Mutating an antibody Fv against a Deinococcus GSKIP domain-containing protein

The target is a GSKIP domain-containing protein from Deinococcus, possibly a single domain of it. The site is mostly helical, with some loop residues, and mixes charged side chains with exposed hydrophobic ones.

Target sequence: MNVTRHFSDTRTPEGRVRFLLSSDRVQLRAEGKGWQHQSNHQSLEEAANFLAVVPNIPQRLYEQTLGDLEQQLAFAGAA

Starting Fv: VH: QVQLVQSGAEVKKPGASVKVSCKAFGYTFTSYSIHWVRQAPGQGLEWVGWIYPFFGATNYAQKFQGRVTMTRDTSISTAYMELSRLRSDDTAVYYCARFDTENDALDIWGQGTMVTVSS VL: DIQMTQSPSSVSASVGDRVTIACRASESVYDSLNWYQQRPGKAPQLLIYAASNLQSGVPSRFSGSGSGTDFTLTINSLQPEDFATYYCQQDYIPPFTFGGGTKLEIK

Modelled complex:
Amino acid sequence: MNVTRHFSDTRTPEGRVRFLLSSDRVQLRAEGKGWQHQSNHQSLEEAANFLAVVPNIPQRLYEQTLGDLEQQLAFAGAA
Amino acid sequence: QVQLVQSGAEVKKPGASVKVSCKAFGYTFTSYSIHWVRQAPGQGLEWVGWIYPFFGATNYAQKFQGRVTMTRDTSISTAYMELSRLRSDDTAVYYCARFDTENDALDIWGQGTMVTVSS
Amino acid sequence: DIQMTQSPSSVSASVGDRVTIACRASESVYDSLNWYQQRPGKAPQLLIYAASNLQSGVPSRFSGSGSGTDFTLTINSLQPEDFATYYCQQDYIPPFTFGGGTKLEIK
């Protein structure tokens, strides 16, 4: 039974992007007005690179998401 | 104090490749996307793509997909744009610019790099 | 792709005049619309971001308005240094397309 944990959960007026970690994958969930996306990846880097080409993702949501991921990675490395 | 400094002008023959560099100063390079914008002589601005240096994630305009590669070296705070299979209509000034998430716009621009493609 | 249509392509005006430049997006970009000024031989410079916000250091005679698909840049009391080409750009979704530009010529 895999425990899924939020690694990052970004919410802006334009939508929401979540990176969910389990023992064997990274799950990307992205959504906004009139669009949604879900995919599985082997790493956070692979997921972040894929997010860059998700159709209809607003730039403000994308940029905030990358900033949030960067902060979470720095915090996790320090811990 | 914040600035982007680009490599010098290039003259290339059709079919060759060019690699332009953009070195960042005075800010945390990895935390801001770098956009590339070109301008043919006497023409308007054309967006080429962006790279986010922390992850190396890229997005290219469809017109350049398959011919452009954007990379970076975070150890020297430098972004690169390589354009392959050059043709005469690739003659342009190529700018790099920083995308500022607080302003949501390209707030700092490099000085531009002239790339001339001539037979 | 979101097409950005800018008008007029050029305008001649006198110092002290009020000039208005229009930008239209082919679909809504909300307020994700920027204006840049490019003086001859120089890199572009940011004037207005998020449709109406003045970038630091930009004179208050510049203003931006609009939302959705229709946007306007206004220059009140035109000055000689305002001789330049002006570009709008949407940054809502990639590709981040520019308008065709408006060349402002001082009479």

All structures and binding changes here are computed predictions, and none has been checked by measurement. HC and LC mark the binder's heavy and light chains, numbered sequentially rather than by an antibody scheme.

Honestly, the HC Y32S mutant looks like a large improvement in predicted binding over the start. In CDR-H1, the tyrosine has no stable target contact, and the serine only grazes target Glu63. More happens nearby: HC Tyr52 gives up its hydrogen bond to target Glu70 and settles against target Tyr62 and Glu63, while HC Phe55 trades target Leu69 for Leu44. Removing the ring may let CDR-H2 seat better. This variant becomes the current lead.

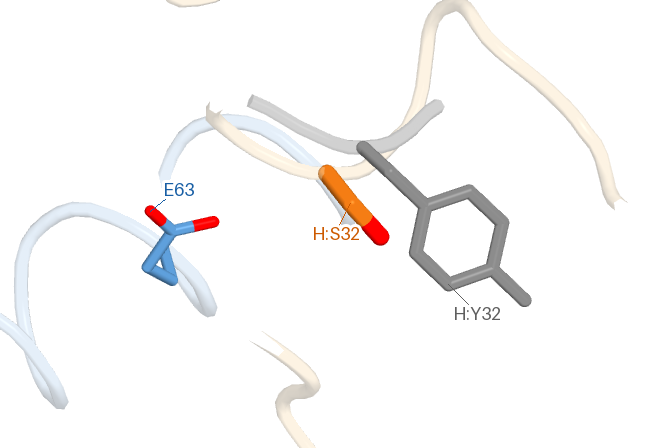
HC Y32S beside target Glu63, with the old side chain gray, the new one orange and the target blue. In every panel, a dashed line is a polar contact in that particular model; the text goes by what most predictions agree on, which may be fewer bonds.

Once LC F96I is in the sequence, affinity is predicted to be lower. The CDR-L3 phenylalanine rests against target Gln59, which isoleucine hardly reaches. HC Tyr52 also returns to its earlier contacts, and HC Trp50 loses target Ala52, so the cost may lie partly away from the mutation. The lead keeps phenylalanine.

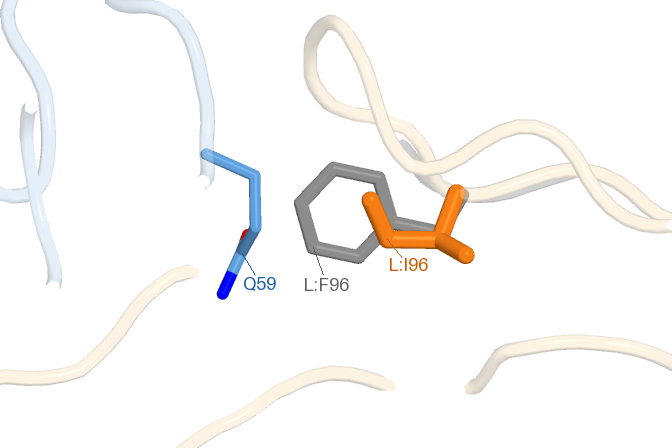
LC F96I with target Gln59.

HC F99Y is expected to improve binding. Either ring at this CDR-H3 position lies against target Gln59 and Glu63, and the added hydroxyl has no evident partner on the target. The benefit may be indirect, since LC Ser32 gains a hydrogen bond to target Arg60 and LC Ile93 picks up target Pro58. The mutation is carried forward.

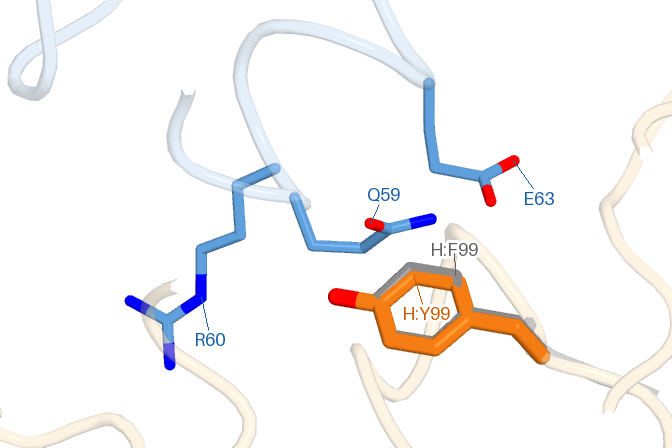
HC F99Y with target Gln59, Arg60 and Glu63.

The modelled complex between the target and the HC A57G variant is tighter than that of the current lead. In CDR-H2, the alanine leans on target Asn49, whereas the glycine hydrogen bonds to it through the backbone, as HC Phe55 now does too. Dropping the methyl group probably gives the loop the room or flexibility to present its backbone to that amide. Glycine joins the lead.

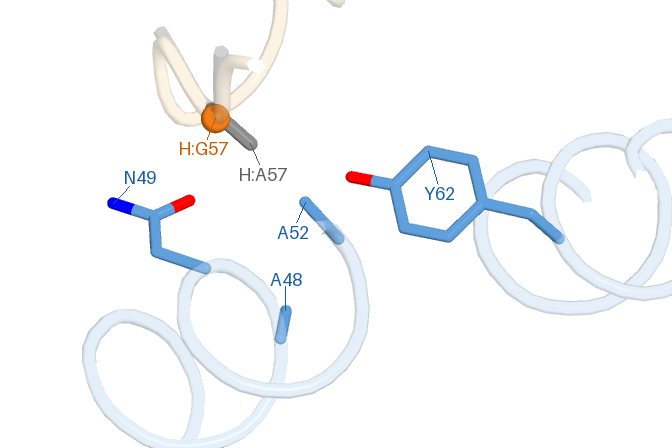
HC A57G with target Ala48, Asn49, Ala52 and Tyr62.

After HC N59I, the binder is predicted to bind much more loosely. This CDR-H2 asparagine hydrogen bonds to the backbone of target Ala52, which an isoleucine side chain cannot do. That is a plausible cause, but the variant yields no reliable structure to inspect. The asparagine stays.

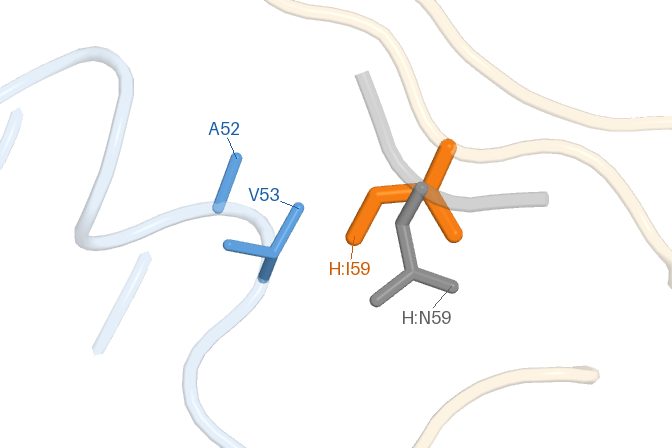
HC N59I with target Ala52 and Val53.

LC S32A is computed to be roughly neutral for binding. The CDR-L1 serine hydrogen bonds to target Arg60, while alanine only brushes it. The bond seems to be worth little, perhaps because HC Asp104 and LC Asp31 already pair with that arginine. The lead is unchanged.

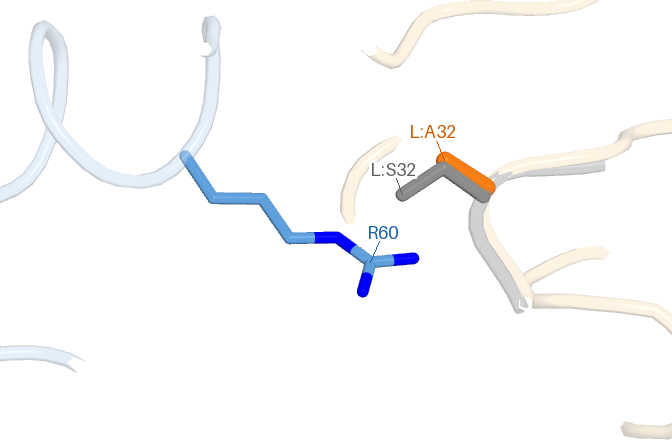
LC S32A with target Arg60.

Honestly, the HC G57P mutant looks like a big step backward in the predictions. Proline touches target Asn49, but the backbone hydrogen bonds to it from HC positions 55 and 57 both disappear. Proline has no backbone NH and restricts the loop, which fits the idea that this spot needs an adaptable backbone. Other contacts shuffle, including a new bond from HC Thr30 to target Glu70, without making up the loss. Glycine stays.

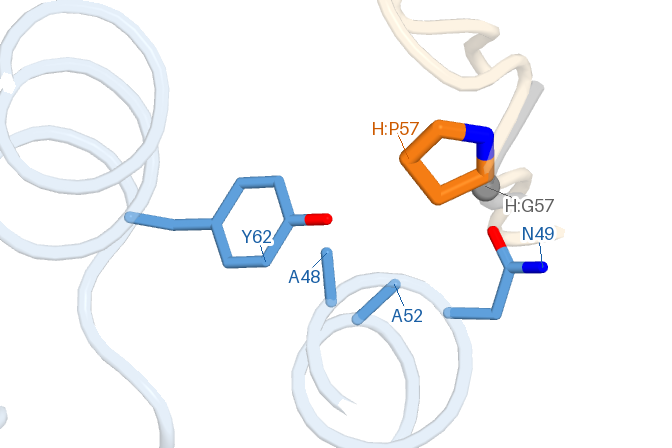
HC G57P with target Ala48, Asn49, Ala52 and Tyr62.

Once LC F96I is put into the current lead, which now includes HC F99Y and A57G, predicted affinity is about unchanged. Isoleucine again hardly reaches target Gln59, and HC Trp50 loses a hydrogen bond to that residue. This time, though, HC Tyr52 keeps its packing and adds target Glu70, while HC Phe55 gains target Leu66 and Leu69. The cost of a mutation apparently depends on its background. It is not adopted.

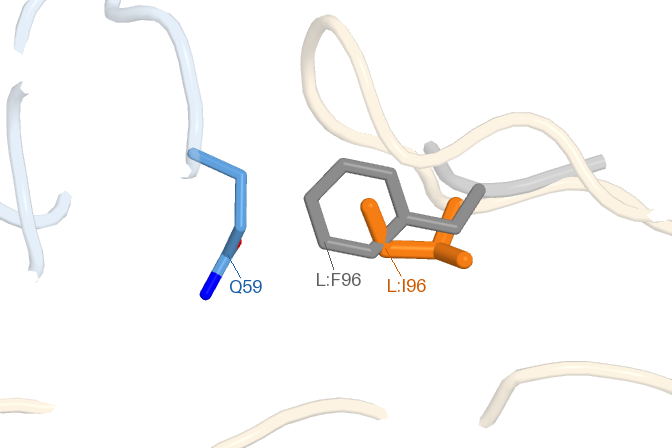
LC F96I in the updated lead, with target Gln59.

LC Y92Q is expected to weaken binding greatly. The backbone-to-backbone hydrogen bond from this CDR-L3 position to target Gln59 survives, but the contact with target Pro58 goes, and LC Ile93 loses that proline too. Aromatic rings stack well on proline, and a flexible, polar glutamine is probably a poor substitute. The lead keeps tyrosine.

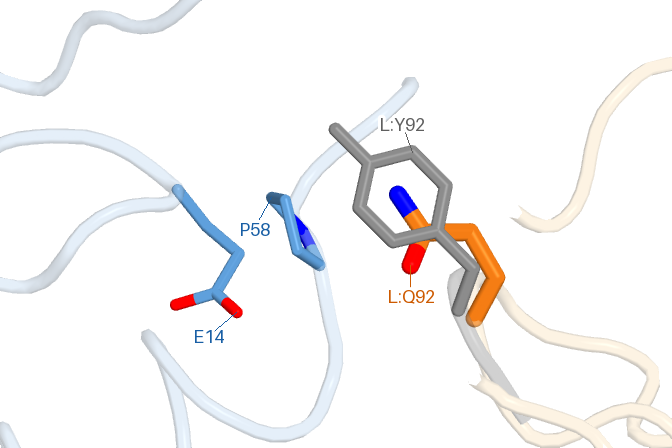
LC Y92Q with target Glu14 and Pro58.

The complex with the LC Y30G variant is predicted to be about as tight as the current lead's. The CDR-L1 tyrosine lies against target Lys33, while glycine makes no lasting contact, and LC Ile93 again slips off target Pro58. Neither contact seems essential, which suggests that the LC Y92Q penalty comes mainly from losing that position's own ring. The lead stays as it is.

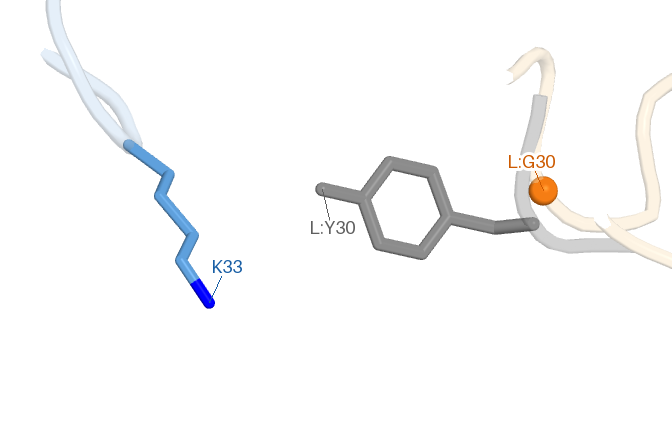
LC Y30G with target Lys33.

After HC T58M, the binder is expected to bind much as before. Threonine and methionine both just skim target Ala52 and Val53 from CDR-H2, so the longer side chain appears to find nothing new to hold. It is not carried forward.

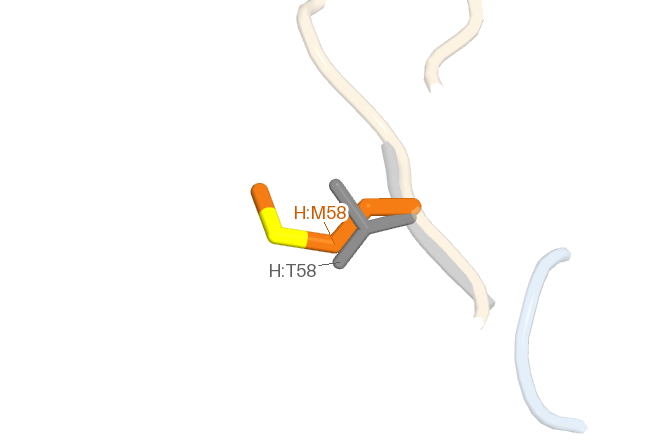
HC T58M, with no target residue near enough to draw.

LC S32W is predicted to be strongly unfavorable for binding. It removes the serine's hydrogen bond to target Arg60, and the variant cannot be placed on the target with confidence. Since alanine loses the same bond harmlessly, crowding by the large indole is the likelier explanation. Serine stays.

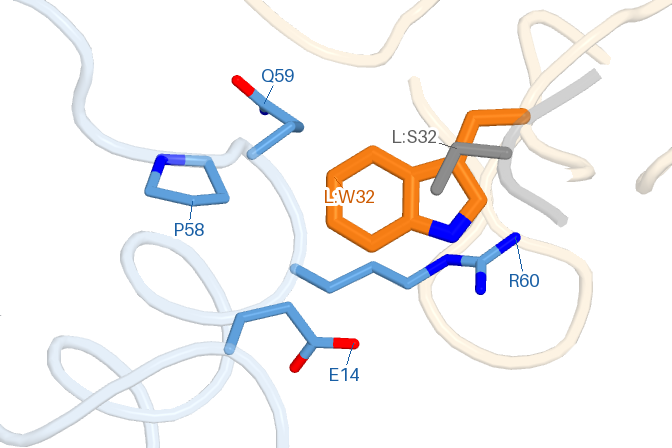
LC S32W with target Glu14, Pro58, Gln59 and Arg60.

Honestly, the HC Y52M mutant looks like a major setback for modelled binding. The CDR-H2 tyrosine covers target Tyr62, Glu63 and Leu66, and methionine misses the glutamate. HC Trp50 also stops packing against target Gln59, although HC Thr30 gains a bond to target Glu70. A broad, rigid ring seems to fit this helix face better than a flexible hydrophobic chain. The lead keeps tyrosine.

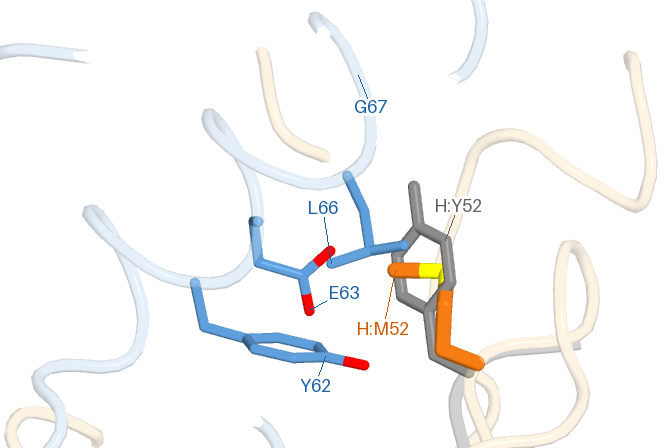
HC Y52M with target Tyr62, Glu63, Leu66 and Gly67.

Once LC F96Y is in the sequence, computed affinity is lower. The ring still rests on target Gln59 and adds hydrogen bonds to its backbone and side chain, while LC Ser32 loses its bond to target Arg60. These contacts do not explain the drop well, given that the serine's bond looks dispensable. Burying the hydroxyl may cost more than its bonds repay. Phenylalanine stays.

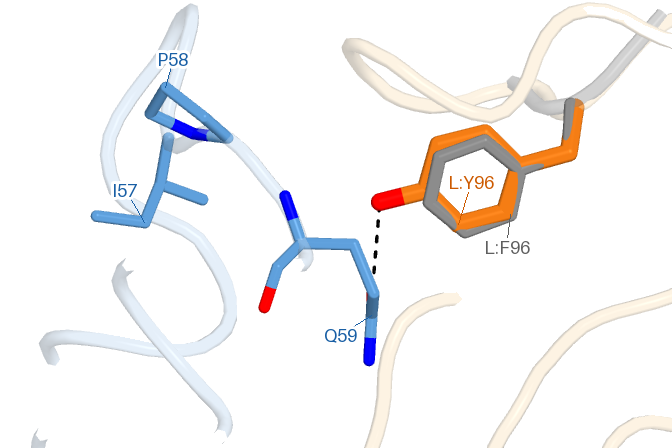
LC F96Y with target Ile57, Pro58 and Gln59.

HC F55Y is expected to weaken binding sharply. In the current lead, this CDR-H2 phenylalanine sits against target Glu45 and Ala48, with its backbone bonded to target Asn49. Tyrosine keeps that packing and also reaches target Leu66, Leu69 and Leu73, but loses the backbone bond. A polar hydroxyl among leucines, together with the lost bond, could explain why broader contact does not help. The mutation is dropped.

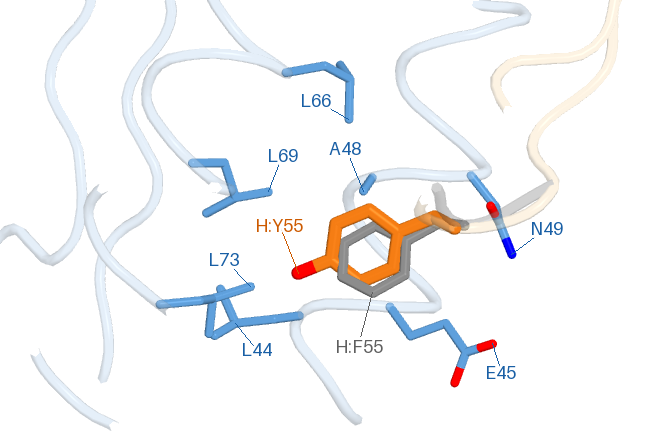
HC F55Y with target Glu45, Ala48, Asn49, Leu66, Leu69 and Leu73.

The best design overall carries HC Y32S, A57G and F99Y with an unchanged LC. It is predicted to bind far better than the start, and its interface is modelled with confidence.

Final Fv: VH: QVQLVQSGAEVKKPGASVKVSCKAFGYTFTSSSIHWVRQAPGQGLEWVGWIYPFFGGTNYAQKFQGRVTMTRDTSISTAYMELSRLRSDDTAVYYCARYDTENDALDIWGQGTMVTVSS VL: DIQMTQSPSSVSASVGDRVTIACRASESVYDSLNWYQQRPGKAPQLLIYAASNLQSGVPSRFSGSGSGTDFTLTINSLQPEDFATYYCQQDYIPPFTFGGGTKLEIK

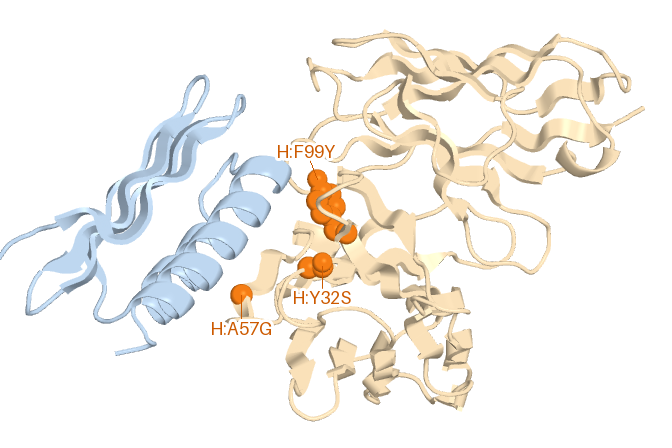
The whole final complex, with the target pale blue, the binder pale orange and side chains that differ from the start as orange spheres.

For this target, the predictions favor aromatic packing: HC Tyr52 across target Tyr62, Glu63 and Leu66, LC Tyr92 on target Pro58, and HC Tyr99 on target Gln59 and Glu63. They also favor a small serine at HC 32, glycine at HC 57 for backbone bonding to target Asn49, and asparagine at HC 59 for the backbone of target Ala52. Phenylalanine is preferred over tyrosine at HC 55 and LC 96. The salt bridges from HC Asp104 and LC Asp31 to target Arg60 remain, as does packing by HC Trp50 and Phe54, though no variant tests them directly.

LC 30 and HC 58 tolerate the changes tried, while isoleucine at LC 96 is at best neutral. The predictions argue against proline at HC 57, isoleucine at HC 59, bulk at LC 32, and giving up the rings at HC 52 or LC 92.